Mutational study of a minibinder against a papain-like cysteine protease family protein

The target was a papain-like cysteine protease family protein from Gammaproteobacteria.

Target sequence: MKYFIETLKGLTVATALCIAFSGYAKADAFIDVPHFQQLTPVWCWVAAAQQVIAYKKGFLNTPQQCALVEATDGASLGMCCNFGHPGCVHTGNFTQVANLISYFGGSYSTYVLPANAFIIESTLQAGKPILAQIATGGSSTHVVVIRGIKMTPTPILLINDPMAPVPYEVPFINLASIWIDGIVIN

Starting minibinder sequence: GRRRRIKIKIHGNSPHARFLYYPLRSVARYMSREELEEFRRMHKEMFGVDFDFTVEEDADDVVEVEIVD

Predicted starting complex, target first:
């Protein structure tokens, strides 16, 4: 009886450890944020906001990029969409992105300064998109949407980059090396 | 039909050059020559990173990207 009990305890511990390690090895996180390419060279901010609004409210409740610029600028309806006023072709900042997502997407933003793969994973597991502001080497910045992460063997991000025609993957370390700050969309 | 060999050489070894490797590797196959030239112009203007590329038609359907310093 003593010998059998000790054997059974050893088997139970080994089984539990195997299950625990298997769980950690499968800790990927993905959310279904639609990809929209920026319609002008300077509209990464508008396109990033558009993607998140569509994620929160669905495609049918998401304004087109020109209308989002009109809303940001307080412009007359159709100034950007119908008349194509050159004043509509401008950059935007994270405050303007957050305001568009709050107004049209119904969600507030929380700032996240340092890039951290563990925080990204847990945030995406909660269903929350992350927008990353990355350095350009000049006076402007670029914005990308993080919609997924694979943690093993090293962290790899799935990115909706408004400059690209389709989503792509990038190692976390390579995005982190040009990361300025981020916002989490609740 | 669209079997192309695309060779891309990214100039420099900055963090931006190392980042640009990944979109080019993933998305270049979906771009026409004209689209690749626009992508080049945008990244040079935005990030100060240039690349050149060649497209060989009727080839082995491969995208090769390298960083040259």
């Amino acid at each position: 009886m003593k010998y059998f009990i000790e054997t059974l305890k050893g088997l139970t511990v080994a089984t539990a450890l195997c299950i625990a390690f298997s769980g950690y090895a499968k800790a990927d996180a993905f959310i279904d944020v639609p990809h929209f390419q920026q319609l002008t060279p300077v509209w990464c901010w508008v396109a990033a906001a558009q993607q998140v609004i569509a994620y929160k409210k669905g495609f049918l409740n998401t304004p087109q990029q020109c209308a989002l610029v009109e809303a940001t600028d307080g412009a007359s309806l159709g100034m950007c969409c119908n008349f194509g006023h050159p004043g509509c072709v401008h950059t935007g900042n994270f405050t303007q992105v957050a305001n568009l997502i709050s107004y049209f997407g119904g969600s507030y933003s929380t700032y996240v300064l340092p890039a951290n793969a563990f925080i990204i994973e847990s945030t995406l597991q909660a269903g929350k998109p992350i927008l990353a502001q990355i350095a350009t080497g000049g006076s402007s910045t670029h914005v990308v949407v993080i919609r997924g992460i694979k943690m093993t063997p090293t962290p790899i991000l799935l990115i909706n980059d408004p400059m690209a025609p389709v989503p792509y993957e990038v190692p976390f370390i390579n995005l982190a090396s040009i990361w300025i700050d981020g916002i989490v969309i609740n | 039909g669209r079997r192309r060999r695309i060779k891309i050489k990214i100039h420099g070894n900055s963090p931006h050059a190392r980042f640009l490797y990944y979109p080019l590797r993933s998305v270049a196959r979906y771009m026409s020559r004209e689209e690749l030239e626009e992508f080049r112009r945008m990244h040079k203007e935005m990030f100060g990173v240039d690349f050149d590329f060649t497209v060989e038609e009727d080839a082995d359907d491969v995208v090769e990207v390298e960083i040259v310093d």

All structures and binding effects described here were inferred by computation, not observed in experiments.

Under M46R, the interface with the target was predicted to become weaker. Met46, in the binder's second helix, had rested against the target's Thr136, His142 and Met163. Arginine kept only the Met163 packing, while forming hydrogen bonds from its own backbone to Thr136 and with the backbone of the target's Thr141. These bonds apparently did not repay the loss of nonpolar contact, and the starting design remained the running best.

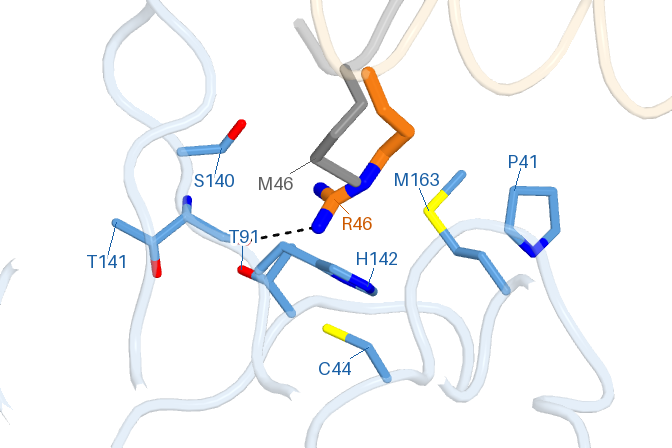
M46R is shown with the old side chain in gray, the new one in orange and target residues, including Thr141, His142 and Met163, in blue. Each close-up shows one of several predicted models, with close polar atoms joined by dashes; a bond that most other predictions lack is treated as absent in the text.

What Y22R, V27N and H43F together produced was far weaker predicted binding. In the binder's first helix, Tyr22 had lain against the target's Val170, Pro171 and Asn174, and Val27 against Pro165, Val166 and Tyr168; in the second, His43 had met Met163. The mutant could not be placed reliably on the target, so its contacts were unknown and no single mutation could be blamed. It was discarded.

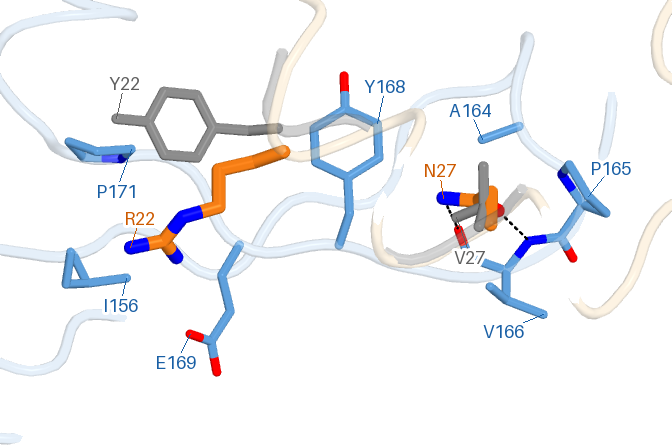
Y22R and V27N are shown with target residues including Pro165, Val166, Tyr168 and Pro171.

The prediction was that P23Y greatly weakened binding. Pro23, in the binder's first helix, had sat against the target's Tyr168, and with tyrosine in its place no dependable binding arrangement emerged. A large ring may simply not have fitted so close to Tyr168. Proline was retained.

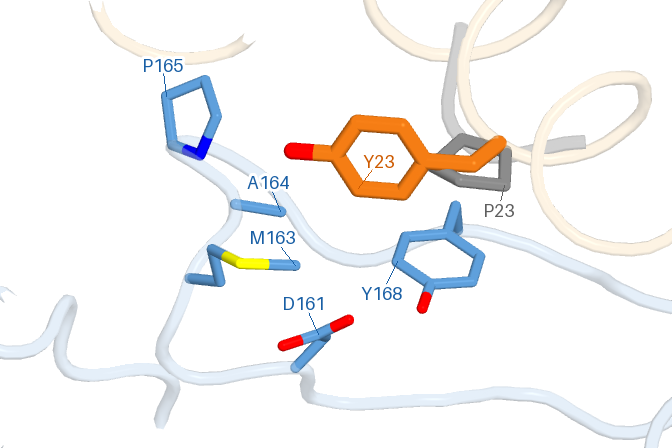
P23Y is shown with target residues including Met163, Ala164, Pro165 and Tyr168.

Computed affinity after Y22R alone stood far below that of the running best, and the mutation was dropped. The bound position was again uncertain, so this change by itself sufficed to disrupt the modelled complex. A flexible, charged side chain was probably a poor substitute for a ring lying over the target's nonpolar Val170 and Pro171.

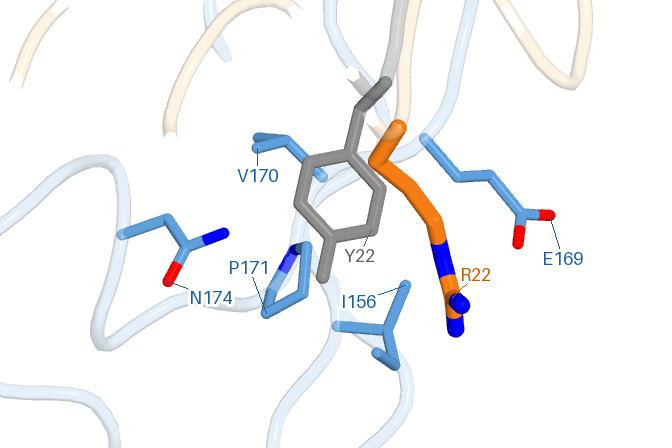
Y22R is shown near the target's Glu169, Val170, Pro171 and Asn174.

Under Y22W, M31V and G48N, the modelled interface became weaker. The binder's Trp22 kept the partners of tyrosine, and its Ser26 gained contact with the target's Tyr168. At the binder's loop positions, Val31 met the target's Pro165 as methionine had, while Asn48 found no lasting partner where glycine had grazed Thr136. These contacts did not explain the decline or identify its source, and none of the mutations was kept.

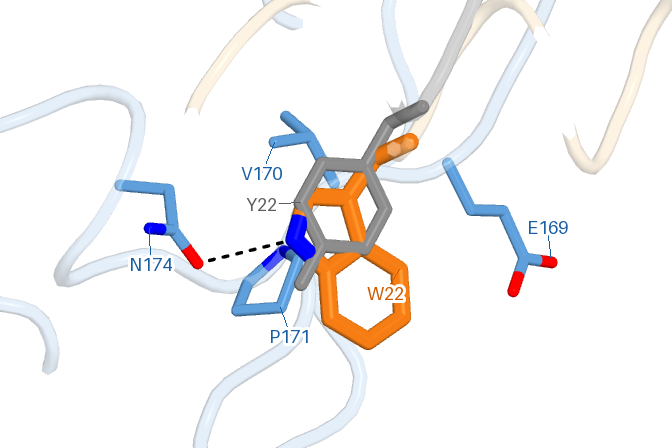
Y22W is shown beside the target's Glu169, Val170, Pro171 and Asn174.

F47M produced much weaker predicted binding and was rejected. Phe47, in the binder's second helix, had covered the target's Ile134, Ala135, Thr136, His142 and Met163. Methionine no longer reached Ile134 or Ala135, and the neighbouring Met46 lost Thr136, although the binder's Phe39 gained contact with the target's Met163 and Ala164. A slender chain seemed to fill this site less well than a broad ring.

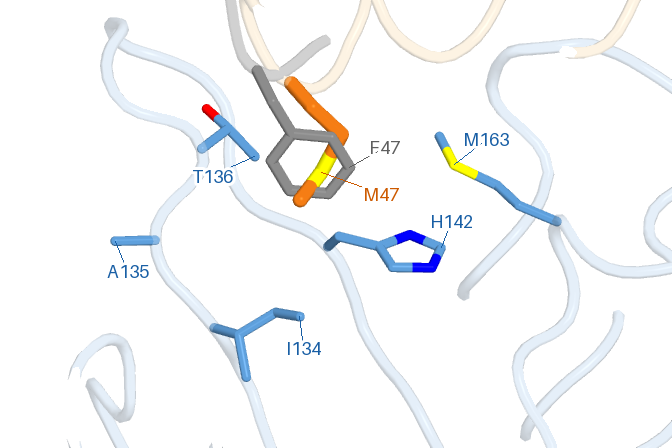
F47M is shown with the target's Ile134, Ala135, Thr136, His142 and Met163.

The calculations suggested that F47W weakened binding, though less severely than F47M. Tryptophan kept the target's Ile134, Thr136 and His142 and reached Ile178, but gave up Ala135 and Met163. Elsewhere, the binder's His16 gained the target's Gly137, and Met46 again lost Thr136. The larger ring perhaps preserved some benefit of an aromatic face while matching the site's shape less closely. Phenylalanine stayed.

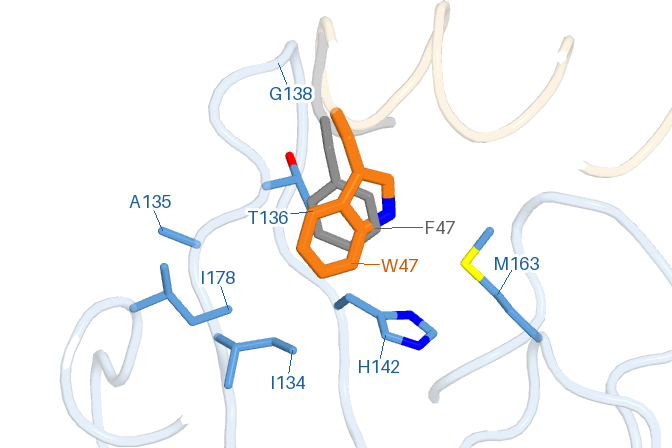
F47W is shown among target residues including Ile134, Thr136, His142, Met163 and Ile178.

Predicted affinity after H16I stood above that of the running best. His16, in the binder's first helix, had formed a hydrogen bond with the backbone of the target's Ala135 and touched Ala135, Thr136 and Ile178. Isoleucine met only Thr136, and the binder's Phe47 lost the target's Ile134, so the contacts did not account for the gain. Possibly a nonpolar side chain cost less to remove from water here. The H16I mutant became the running best.

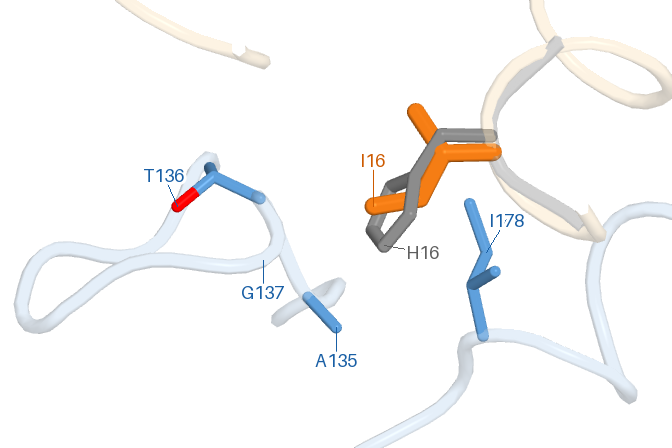
H16I is shown beside the target's Ala135, Thr136, Gly137 and Ile178.

Under Y22Q, the interface was predicted to become far weaker. Glutamine held on to the target's Pro171 but not to Val170 or Asn174, and the binder's Val27 parted from the target's Pro165. Since a neutral polar residue also fared badly here, the missing ring was a likelier common cause than arginine's charge. Tyrosine was retained.

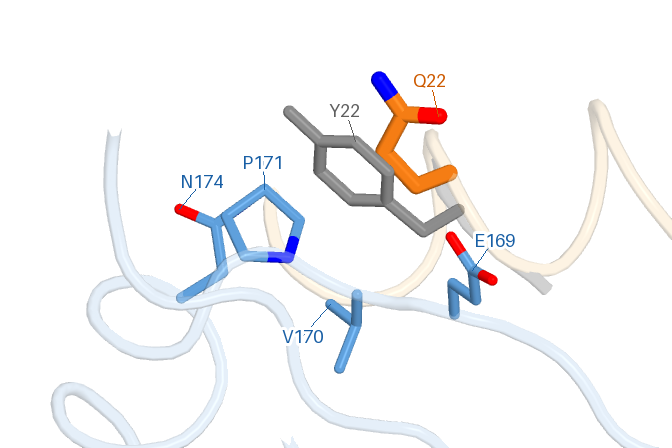
Y22Q is shown with the target's Glu169, Val170, Pro171 and Asn174.

What F47L produced was a large fall in computed binding strength. Leucine touched the target's Thr136, His142 and Met163, just as phenylalanine did in the running best, and added a hydrogen bond between its backbone and that of Gly137. The binder's Met46, however, shifted from Thr136 and Met163 to the target's Pro41 and Val42. Hydrophobicity alone appeared insufficient at position 47, where a flat ring probably mattered, and the mutant was set aside.

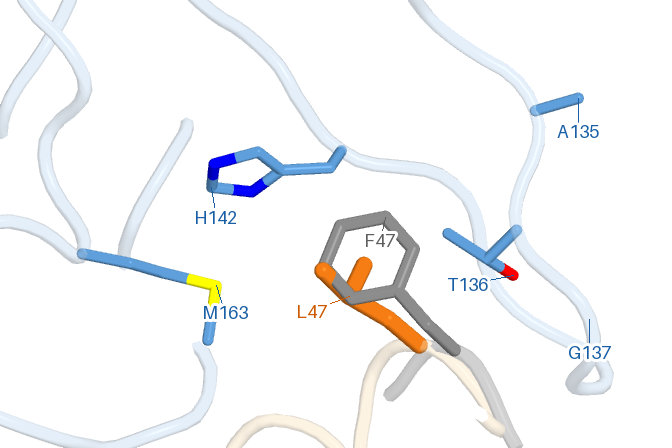
F47L is shown near the target's Ala135, Thr136, Gly137, His142 and Met163.

The prediction was that Y30H left binding about the same. Histidine, in the binder's first helix, leaned on the target's Val166 as tyrosine had, which suggested that either ring could serve and that the tyrosine hydroxyl added little. The mutation was not carried forward.

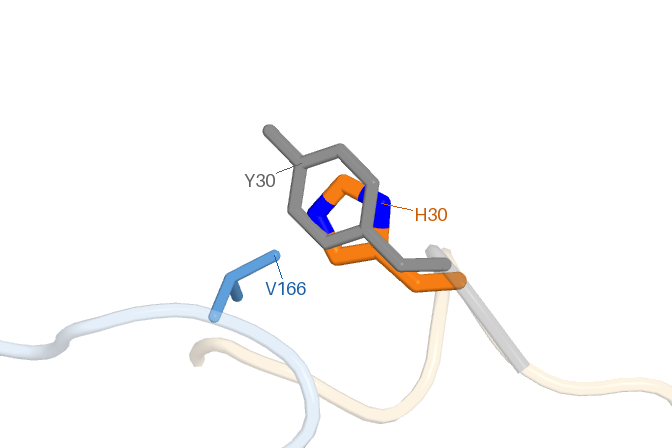
Y30H is shown next to the target's Val166.

Modelled affinity after F39Y stood above that of the running best. In the binder's second helix, both phenylalanine and tyrosine only brushed the target's Met163 and Ala164, and no hydrogen bond to the target appeared for the new hydroxyl. The binder's Phe47 regained the target's Ile134, so the benefit may have been indirect, but the local contacts did not explain it. F39Y joined H16I in the running best.

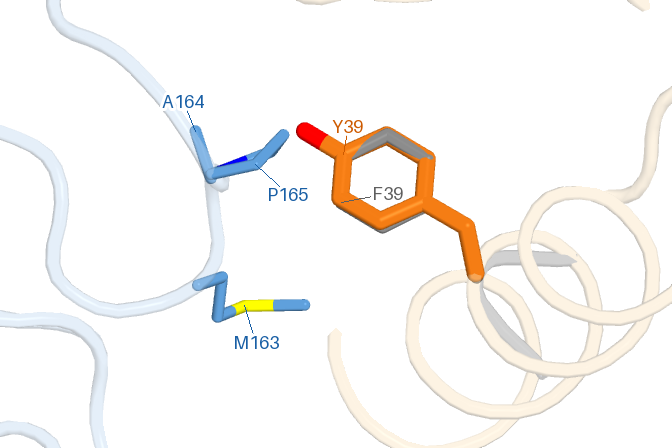
F39Y is shown with the target's Met163, Ala164 and Pro165.

Under M46S, the computed interface became much weaker. Serine exchanged methionine's packing against the target's Thr136, His142 and Met163 for hydrogen bonds to the backbone of Pro41 and, through its own backbone, to Thr136 and Ser140. The binder's Val27 and Phe47 also lost the target's Tyr168 and Ile134, respectively. As with arginine, polar bonds seemed unable to replace a long nonpolar side chain, and methionine stayed.

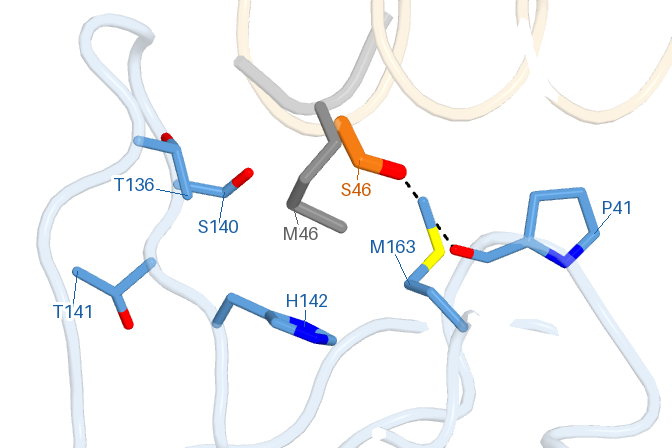
M46S is shown among target residues including Pro41, Thr136, Ser140, His142 and Met163.

F19Y, Y22F and F47Y together produced essentially unaltered predicted binding and were not adopted. Phe19, in the binder's first helix, had nestled among the target's Ile134, Tyr168, Val170, Leu175 and Ile178; tyrosine kept these, reached Asn174 and formed a hydrogen bond with Tyr168. The binder's Phe22 preserved the contacts of Tyr22, whereas Tyr47 lost the target's Ile134 and His142. Keeping similar rings appeared tolerable, although a gain at one position could have hidden a loss at another.

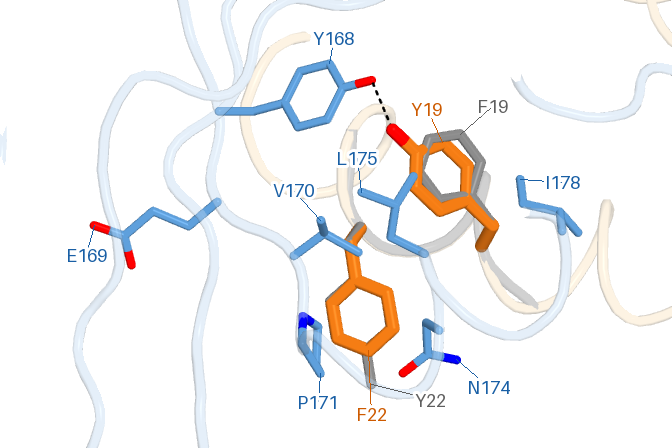
F19Y and Y22F are shown with target residues including Tyr168, Val170, Pro171, Asn174 and Leu175.

The calculations indicated that F19N weakened binding greatly. Asparagine touched the target's Asn174 and Ile178 and formed hydrogen bonds with Ser177 and the Asn174 backbone, but left Ile134, Tyr168, Val170 and Leu175. The binder's Tyr22 also lost Asn174. A small amide presumably could not cover this hydrophobic patch, and the mutant was discarded.

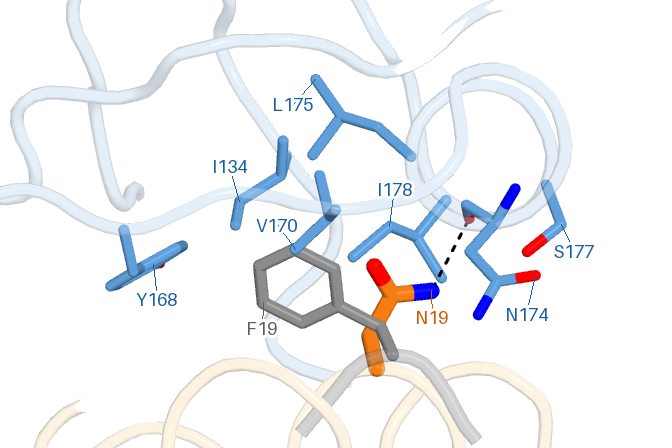
F19N is shown near target residues including Tyr168, Asn174, Leu175, Ser177 and Ile178.

Expected affinity after F19V stood far below that of the running best. Valine met the target's Asn174, Leu175 and Ile178 but fell short of Ile134, Tyr168 and Val170, and the binder's Tyr22 again lost Asn174. Because valine is nonpolar, the result implied that position 19 needed size and reach as well. Phenylalanine was kept.

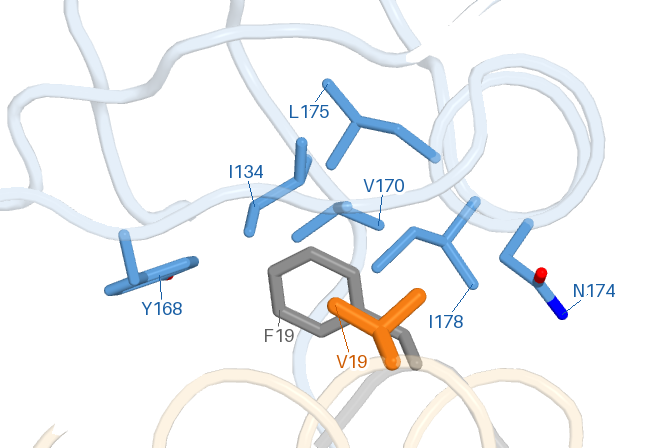
F19V is shown with the target's Ile134, Tyr168, Val170, Asn174, Leu175 and Ile178.

Under I16Y, P23V and V27I, all in the binder's first helix, the interface was predicted to become stronger. Ile16 had by then been touching the target's Ala135 and Thr136, whereas Tyr16 met Thr136 and Ile178. Val23 kept proline's contact with the target's Tyr168, and Ile27 kept Val166 and Tyr168 but not Pro165. Elsewhere, the binder's Ser26 gained a hydrogen bond to the backbone of the target's Glu169, and binder residues Phe19 and Glu35 reached Asn174 and Pro165, respectively. Against this, the binder's Tyr30, Met46 and Phe47 lost their respective contacts with Val166, Thr136 and Ile134. Removing a proline may have let the helix settle more regularly, but no mutant isolated any of these changes. All three were carried forward.

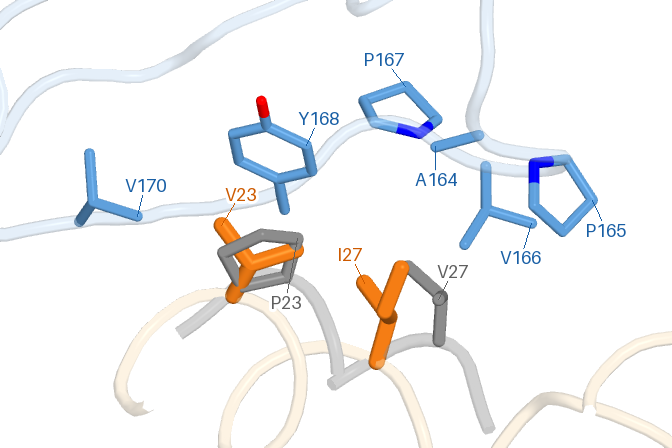
V27I and P23V are shown with target residues including Pro165, Val166, Tyr168 and Val170.

This mutant was the best design overall. It differed from the start by H16Y, P23V, V27I and F39Y, its interface was modelled with confidence, and it was predicted to bind far better than the starting design.

Final minibinder sequence: GRRRRIKIKIHGNSPYARFLYYVLRSIARYMSREELEEYRRMHKEMFGVDFDFTVEEDADDVVEVEIVD

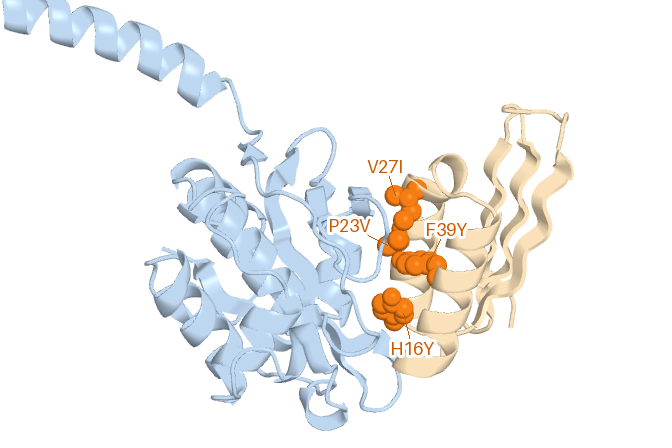
The whole final complex is shown with the target in pale blue, the binder in pale orange and the side chains that differ from the start as orange spheres.

Taken together, the predictions favored a binder that laid aromatic and other nonpolar side chains from two helices across the target, with positions 19, 22, 46 and 47 carrying the interface. Position 19 called for a ring large enough to span the target's Tyr168, Val170, Leu175 and Ile178, and position 22 for a ring over Val170, Pro171 and Asn174. Position 47 favored phenylalanine against the target's Thr136, His142 and Met163, and position 46 favored methionine, beside Met163, over the polar alternatives. Exchanges between phenylalanine and tyrosine at positions 19, 22 and 47 were tolerated as a group.

Around this core, the predictions favored tyrosine at binder position 39 and isoleucine over histidine at 16, and went further in favoring Tyr16 combined with the branched Val23 and Ile27 against the target's Tyr168. Position 30 accepted tyrosine or histidine. They argued against small side chains at 19, arginine or glutamine at 22, a bulky ring at 23, arginine or serine at 46, and aliphatic chains or tryptophan at 47. At the core positions, new hydrogen bonds did not make up, in predicted binding, for the loss of a well-fitted nonpolar side chain.